# A nanobody against a Thermoplasmatota thioesterase-like protein

The starting nanobody rests all three of its binding loops (CDRs) against an acidic face of a fluoroacetyl-CoA-specific thioesterase-like domain-containing protein from Candidatus Thermoplasmatota.

Target: MLEPGLECEDEFLVTEKHAVDFMGGPGVLSTPSMISMMEEVAWACVEDKLPEGQTTVGVYVCVEHRKPALVGSTVRVKARLTEVQGRLLTFHVEVRLGEDIVGVGEHRRFVIDKDRFLASLR

Starting design: QVQLQESGGGLVQPGGSLRLSCAASGLTPSYIIMGWFRQAPGKEREFVAMIRRFGDITDYADSVKGRFTISRDNGKNTVYLQMDSLKPEDTAVYYCAAGRLGKLPSTTEERYDSWGQGTQVTVSS

In silico complex, binder last:
């Protein structure tokens, strides 16, 4: 059963795929890629705790991208479940490089039935 | 019960190629990384390559960059290691591994909690 306080984290190598370099310097972690990392950790944090046949889909992101992270560095991404309102899951999400907060914010995911969701797309 | 089975090892000449496969069963969604490690005779097991199971992020040991490519199938239950331009120094038992979310670097053995039996790769003239 999902309870507020559940916390998960992982590390990610920042690669060229995650980067922007429009300023002509070394690549730095892009905001969309940072958000993707946050989403992956939040998703994985709860996936095995759901009843068989269920998963989550992202429904909200509001984050602040505070500092750059160079390609080749390793960031740590943390998701903490802060609220459960029926099928709506609210996470605090954070990306760090060492002690520096690279990004921080809120992400929400909604619990769905996989078969029902896929059927609705036909 | 997670089970990982490597295949595709063998004897090859220097400069040759091999493709290793790792078939996984019983992986729950929380297994988010898969990797390859290798152990040469008399040496510690070392990191070779890693791929995130639900994305395209990869990492490689410096000694294999540009020569080895890790990939996965669409079902995410099979991981491959394409090994090109093989050298005698690549001779080792190659192990497939899988890991869940964790704090440890993906280049360390302890980050992975499920392991295959290994497949022998021998590069000799």
């Amino acid at each position: 059963m999902l309870e507020p306080g559940l916390e998960c984290e992982d590390e990610f190598l920042v690669t060229e795929k995650h980067a922007v370099d429009f300023m002509g310097g070394p690549g730095v972690l892009s905001t969309p890629s940072m958000i993707s990392m946050m989403e992956e950790v939040a998703w994985a944090c709860v996936e095995d705790k759901l009843p068989e046949g269920q998963t989550t889909v992202g429904v909200y992101v509001c984050v602040e991208h505070r500092k750059p992270a160079l390609v080749g560095s390793t960031v740590r991404v943390k998701a903490r479940l802060t609220e459960v309102q029926g099928r709506l899951l609210t996470f605090h999400v954070e990306v760090r490089l060492g002690e520096d907060i690279v990004g921080v914010g809120e992400h929400r995911r909604f619990v769905i039935d996989k078969d029902r969701f896929l059927a609705s797309l036909r | 019960q997670v089970q990982l089975q490597e295949s595709g090892g063998g004897l090859v000449q220097p400069g040759g190629s091999l493709r290793l496969s790792c078939a996984a069963s019983g992986l729950t969604p929380s297994y988010i990384i898969m990797g390859w490690f290798r152990q040469a005779p008399g040496k510690e097991r070392e990191f070779v390559a890693m791929i995130r199971r639900f994305g395209d992020i990869t990492d490689y040991a410096d000694s294999v960059k540009g020569r080895f490519t890790i990939s996965r199938d669409n079902g995410k239950n099979t991981v491959y290691l394409q090994m090109d331009s093989l050298k005698p120094e690549d001779t080792a038992v190659y192990y497939c591994a899988a890991g869940r979310l964790g704090k440890l670097p993906s280049t360390t053995e302890e980050r992975y909690d499920s392991w295959g039996q290994g497949t022998q790769v021998t590069v000799s003239s």

CDR1 lies by target Trp43, Glu47 and Asp48 on a helix. In CDR2, Arg52 forms salt bridges with target Asp10 and Glu40, while CDR3 sets Leu101 between the helix and a neighbouring strand. Numbering is sequential along each chain, with no antibody scheme.

All structures and effects here are computer predictions, with nothing measured in the lab. Each design makes several changes to the running best, so no single change can take the credit or blame.

## The strand and the helix

What do p.Ile57His, p.Gly102Tyr and p.Leu104Glu do? Ile57 in CDR2 packs against target Phe12 and His18. In CDR3, Gly102 hydrogen-bonds through its backbone to target Glu9 and Arg76, and Leu104 grazes target Glu11 and Arg76. The design is a poorer predicted binder. It has no reliable pose, so contacts cannot explain why.

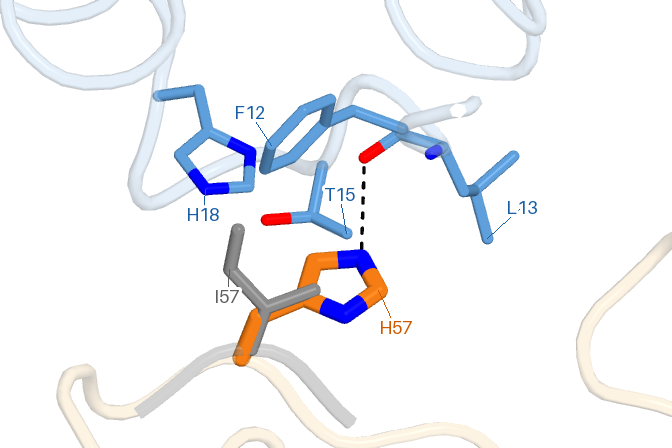
The p.Ile57His change by target Phe12, Leu13 and His18, with the old side chain gray, the new one orange and target residues blue. In every panel, a dashed line is a polar contact in that particular model; the description keeps to bonds found in a majority of the models.

How do p.Phe54Tyr and p.Gly55Arg fare in CDR2? Phe54 leans on target Trp43, and Gly55 has no lasting partner. The pair is predicted to improve binding greatly and becomes the running best. Tyr54 keeps Trp43, adds packing against target Glu39 and Glu40, and hydrogen-bonds to Glu39. Arg55 hydrogen-bonds to target Ser36. Adding hydrogen-bond donors while keeping the ring probably suits this acidic helix.

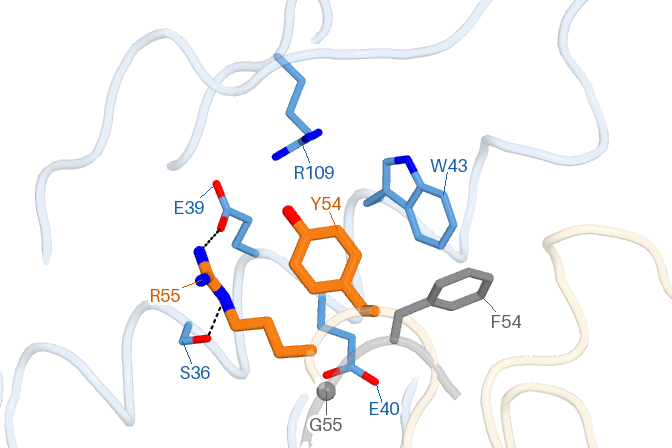
The p.Phe54Tyr and p.Gly55Arg changes by target Ser36, Glu39, Glu40 and Trp43.

What follows from p.Thr28Asn, p.Ser30Asp and p.Leu101Val? Thr28 and Ser30 in CDR1 hydrogen-bond to target Asp48, while Leu101 nestles among target Cys8, Asp10, Val41, Ala44 and Cys45. This is a much poorer predicted binder. The hydrogen bonds vanish, Asp30 puts negative charge beside Asp48, and Val101 packs only against Asp10. Repulsion and an underfilled pocket are both plausible causes.

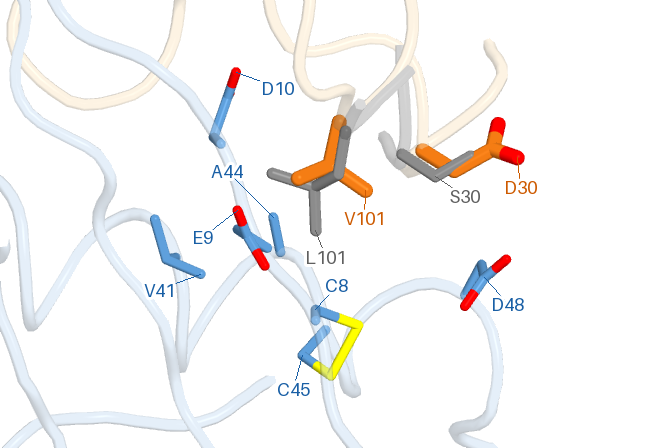
The p.Leu101Val and p.Ser30Asp changes by target Cys8, Asp10, Val41, Ala44 and Asp48.

And p.Pro29Arg with p.Leu104Gly and p.Pro105Leu? Pro29 in CDR1 rests on target Trp43 and Glu47, while Leu104 brushes target Glu11 and Pro105 packs against it. The changes are predicted to improve binding and carry forward. Arg29 hydrogen-bonds to the backbone of target Glu47, Leu50 and Gln54 and forms a salt bridge with target Glu52. Gly104 makes a backbone hydrogen bond to Glu11, and Leu105 meets target Thr74. Arginine's reach and charge seem well matched to the helix end, where backbone carbonyls tend to be exposed.

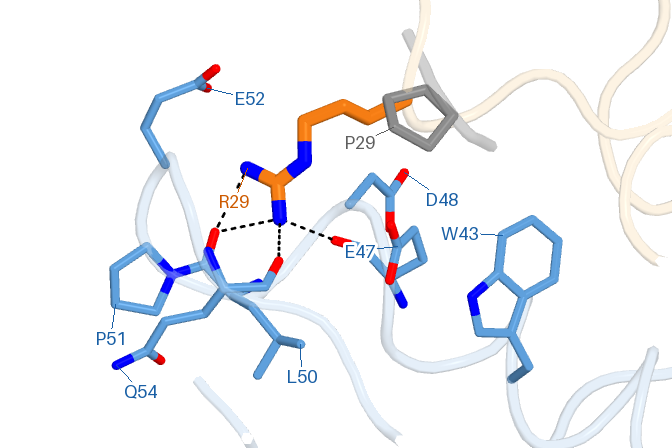
The p.Pro29Arg change by target Glu47, Leu50, Glu52 and Gln54.

## Around target Trp43 and the Ala44 pocket

What happens with p.Ser30Gly, p.Tyr54Trp and p.Gly102Lys? Ser30 packs against target Asp48, Tyr54 spans target Glu39, Glu40 and Trp43, and Gly102 skims the strand at target Glu9 to Glu11. Together they are predicted to impair binding severely. Trp54 retains only Trp43, while Gly30 and Lys102 make just glancing contact. The larger ring apparently cannot reproduce tyrosine's fit and its bond to Glu39.

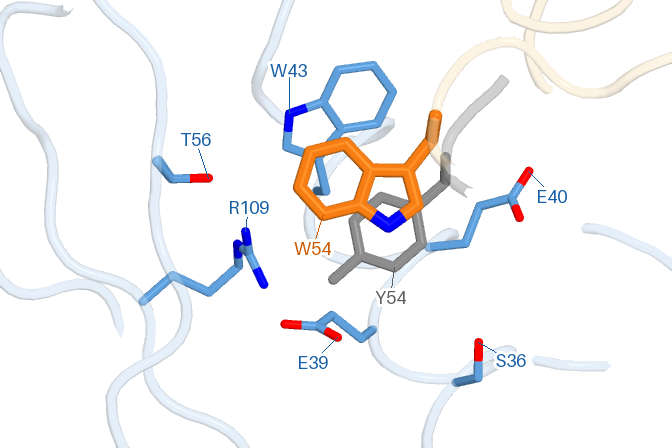
The p.Tyr54Trp change by target Glu39, Glu40 and Trp43.

Where do p.Arg53Lys, p.Ile57Ala and p.Glu109Pro lead? Arg53 in CDR2 packs against target Trp43, Ile57 now only grazes target His18, and Glu109 in CDR3 has no steady partner. The result is a better predicted binder and the new running best. Lys53 stays on Trp43, and neither Ala57 nor Pro109 engages the target. The contacts do not explain the gain, though removing a negative charge may help against an acidic partner.

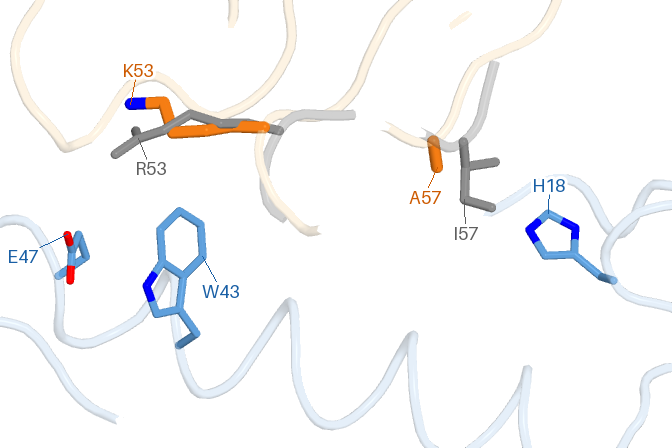
The p.Arg53Lys and p.Ile57Ala changes by target His18, Trp43 and Glu47.

What about p.Ser30Thr, p.Arg55Tyr and p.Leu101Ile? Ser30 sits against target Asp48, Arg55 lightly touches target Ser36, and Leu101 packs against target Cys8, Asp10 and Ala44. This set is predicted to impair binding. Yet Thr30 keeps Asp48, Tyr55 packs against Ser36 and hydrogen-bonds to target Glu39, and Ile101 adds target Val41. Extra contacts are no guarantee, and the lost positive charge or isoleucine's different branching may outweigh them.

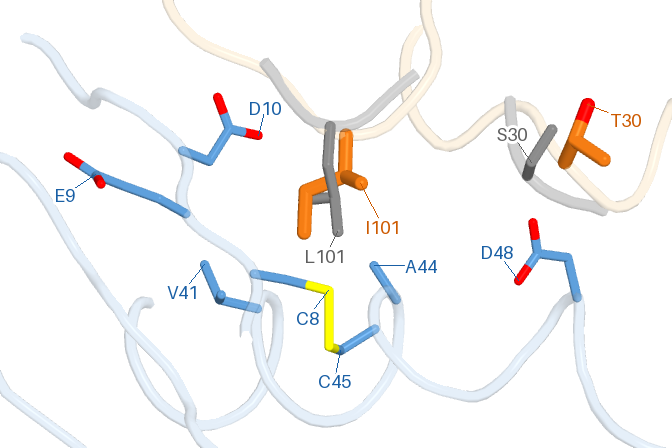
The p.Leu101Ile and p.Ser30Thr changes by target Cys8, Asp10, Val41, Ala44 and Asp48.

How does the nanobody respond to p.Arg52His, p.Gly102Lys and p.Gly104Arg? Arg52 bridges target Asp10 and Glu40, packs against target Phe12 and bonds to the backbone of target Glu11. Gly102 skims the strand, and Gly104 bonds to Glu11. The design is a far poorer predicted binder. No dependable pose emerges, so lost salt bridges and crowding at the glycines remain guesses.

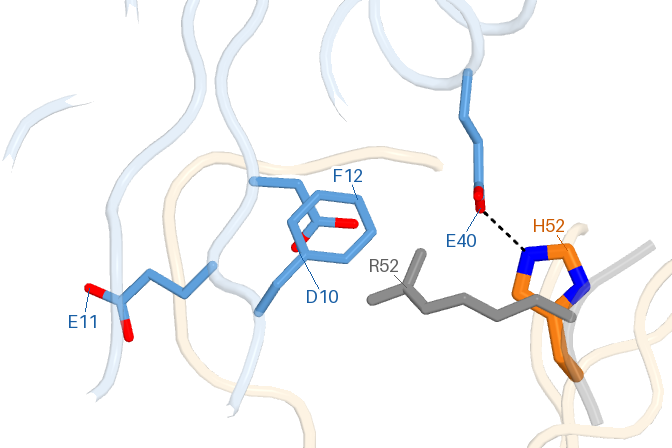
The p.Arg52His change by target Asp10, Glu11, Phe12 and Glu40.

What is the effect of p.Tyr54Asn with p.Leu101Gln? Tyr54 covers target Glu39, Glu40 and Trp43, and Leu101 contacts target Cys8, Asp10 and Ala44. The pair is predicted to impair binding sharply. Asn54 keeps Trp43 and hydrogen-bonds to Glu40 but loses Glu39. Gln101 keeps Ala44 and bonds to the backbone of target Val41 but leaves Cys8 and Asp10. The new bonds probably cannot repay the lost packing.

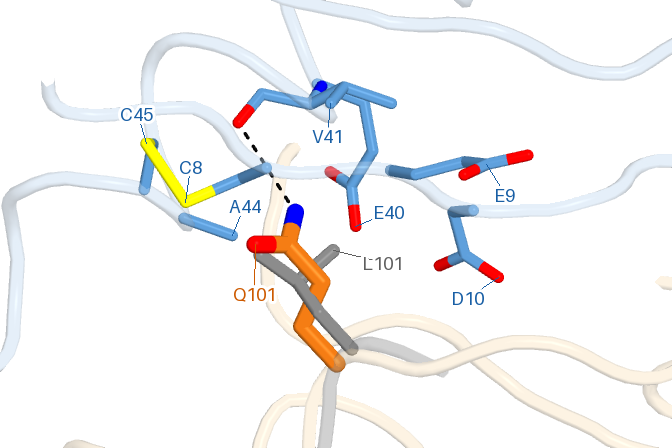
The p.Leu101Gln change by target Cys8, Asp10, Val41 and Ala44.

## The edges of the site

What comes of p.Arg29Thr, p.Asp59Glu and p.Gly102Asn? Arg29 bonds to the backbone of target Glu47, Leu50 and Gln54. Asp59 in CDR2 grazes target Leu13 and Thr15, and Gly102 skims the strand. This is a much poorer predicted binder. Thr29 packs only against target Asp48, while Glu59 and Asn102 remain marginal. Threonine is likely too short to reach arginine's backbone partners.

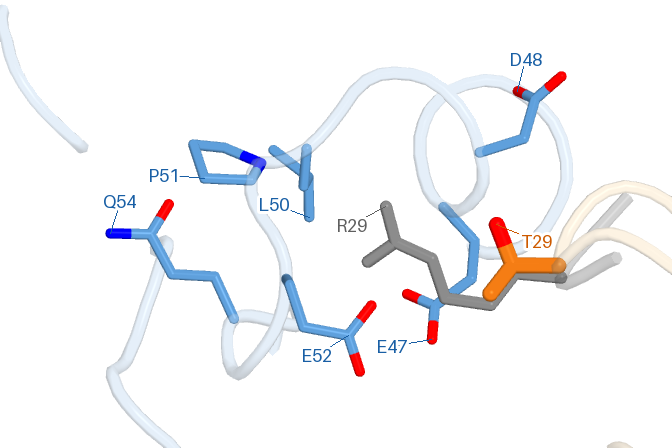
The p.Arg29Thr change by target Glu47, Asp48, Leu50 and Gln54.

How do p.Thr58Ile, p.Asp59Ile and p.Gly104Leu turn out? Thr58 in CDR2 hydrogen-bonds to target Lys17, Asp59 brushes target Leu13 and Thr15, and Gly104 bonds to target Glu11. They are predicted to impair binding heavily. Ile59 packs against Leu13 and Thr15, but Ile58 loses Lys17 and Leu104 only grazes the strand. Although Leu105 picks up a backbone bond to Glu11, the added hydrophobic bulk seems a poor trade for the lost polar contacts.

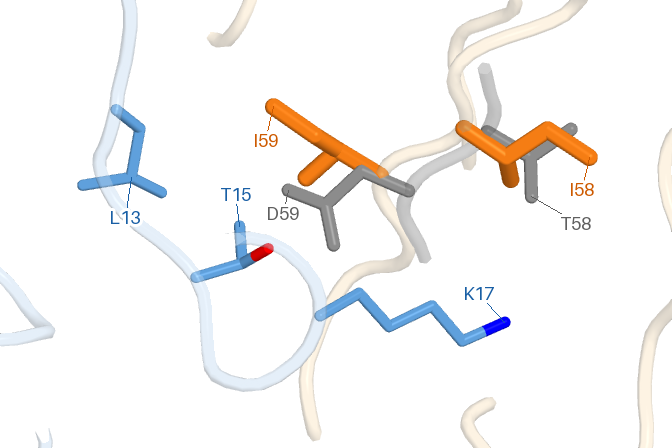
The p.Asp59Ile and p.Thr58Ile changes by target Leu13, Thr15 and Lys17.

What do p.Tyr31Ile, p.Ile32Val and p.Met34Ser bring to CDR1? Ile32 packs against target Trp43, while Tyr31 and Met34 have no stable target contact. The design is a better predicted binder and takes over as the running best. Val32 lightly touches target Asp10, Glu40 and Ala44, and Ile31 and Ser34 have no steady partners. Arg29 regains its salt bridge with target Glu52, so the benefit may come indirectly from how the loop sits.

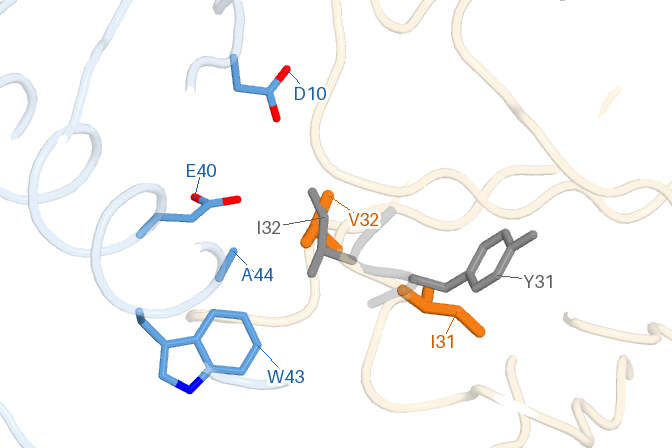
The p.Ile32Val and p.Tyr31Ile changes by target Asp10, Glu40, Trp43 and Ala44.

## The acidic helix face

What happens under p.Ser30Asp, p.Lys53Ile and p.Tyr54Glu? Ser30 meets target Asp48, Lys53 lies on target Trp43, and Tyr54 spans target Glu39, Glu40 and Trp43. These changes are predicted to impair binding greatly. Asp30 again sits near the like-charged Asp48, Ile53 loses contact, and Glu54 packs only against Glu40. Adding acids while giving up Trp43 packing probably works against this surface on both fronts.

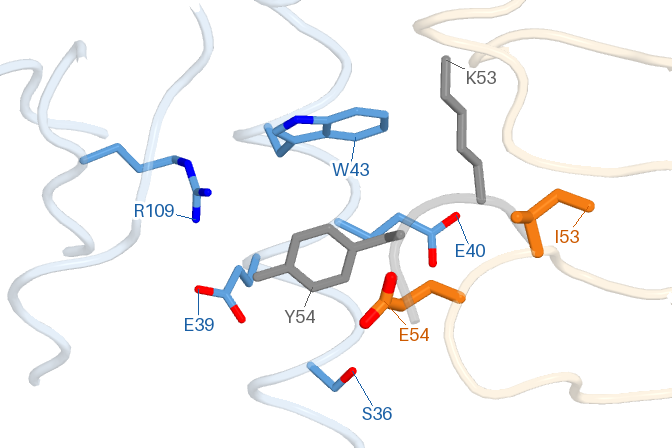
The p.Tyr54Glu and p.Lys53Ile changes by target Glu39, Glu40 and Trp43.

How does p.Arg29Asn combine with p.Tyr54Arg? Arg29 bonds to the backbone of target Glu47 and Leu50 and pairs with target Glu52, while Tyr54 bonds to target Glu39 and packs along the helix. The outcome is a far poorer predicted binder. Asn29 retains only target Asp48. Arg54 preserves the packing and forms a salt bridge with Glu39, but approaches target Arg109. Lost reach at 29, repulsion at 54, or both could be responsible.

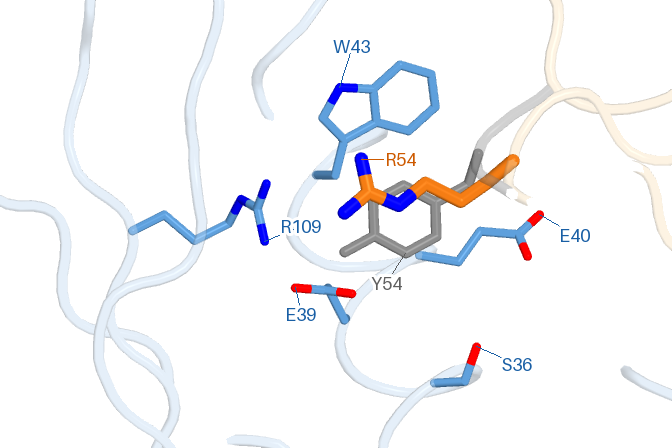
The p.Tyr54Arg change by target Glu39, Glu40, Trp43 and Arg109.

And p.Arg52His with p.Tyr54Leu and p.Leu105Val? Arg52 bridges target Asp10 and Glu40, Tyr54 bonds to target Glu39, and Leu105 rests on target Thr74. The combination is predicted to impair binding markedly. His52 hydrogen-bonds to Glu40 without the salt bridges, Leu54 keeps the packing without the Glu39 bond, and Val105 touches Thr74 and target Leu13. Packing alone seems unable to replace those polar links.

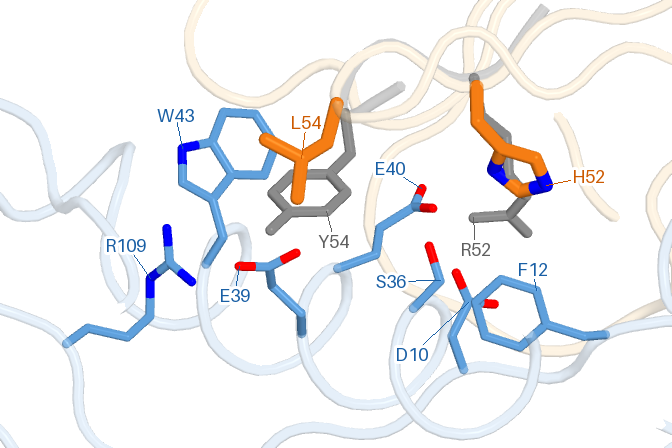
The p.Tyr54Leu and p.Arg52His changes by target Asp10, Phe12, Glu39, Glu40 and Trp43.

## The whole interface

The overall best is the design that introduced p.Tyr31Ile, p.Ile32Val and p.Met34Ser. It also carries p.Pro29Arg, p.Arg53Lys, p.Phe54Tyr, p.Gly55Arg, p.Ile57Ala, p.Leu104Gly, p.Pro105Leu and p.Glu109Pro. It is a far better predicted binder than the start, with a confidently modelled interface.

Final design: QVQLQESGGGLVQPGGSLRLSCAASGLTRSIVISGWFRQAPGKEREFVAMIRKYRDATDYADSVKGRFTISRDNGKNTVYLQMDSLKPEDTAVYYCAAGRLGKGLSTTPERYDSWGQGTQVTVSS

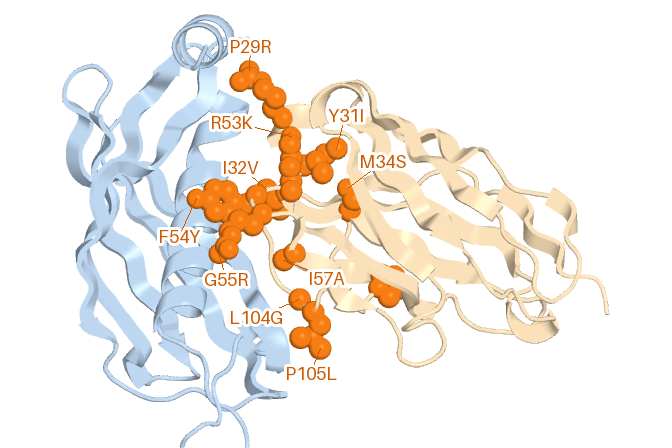
The final complex, with the target pale blue, the binder pale orange and side chains that differ from the start as orange spheres.

Within the limits of grouped changes, the predictions favor long, positive side chains placed where they reach acids or backbone: binder Arg29 at the helix end and target Glu52, with Arg52 and Arg111 at target Asp10 and Arg52 also at Glu40. They favor tyrosine at binder position 54, which both packs against target Trp43 and bonds to Glu39, flanked by Lys53 and Arg55. Binder Leu101 suits the largely hydrophobic pocket by target Ala44, Thr58 supplies hydrogen bonds to target Lys17, and glycines at 102 and 104 lie along the strand.

The predictions argue against acids at binder positions 30 and 54, short replacements for Arg29 or Arg52, a smaller or polar residue at 101, and bulk at 102 or 104.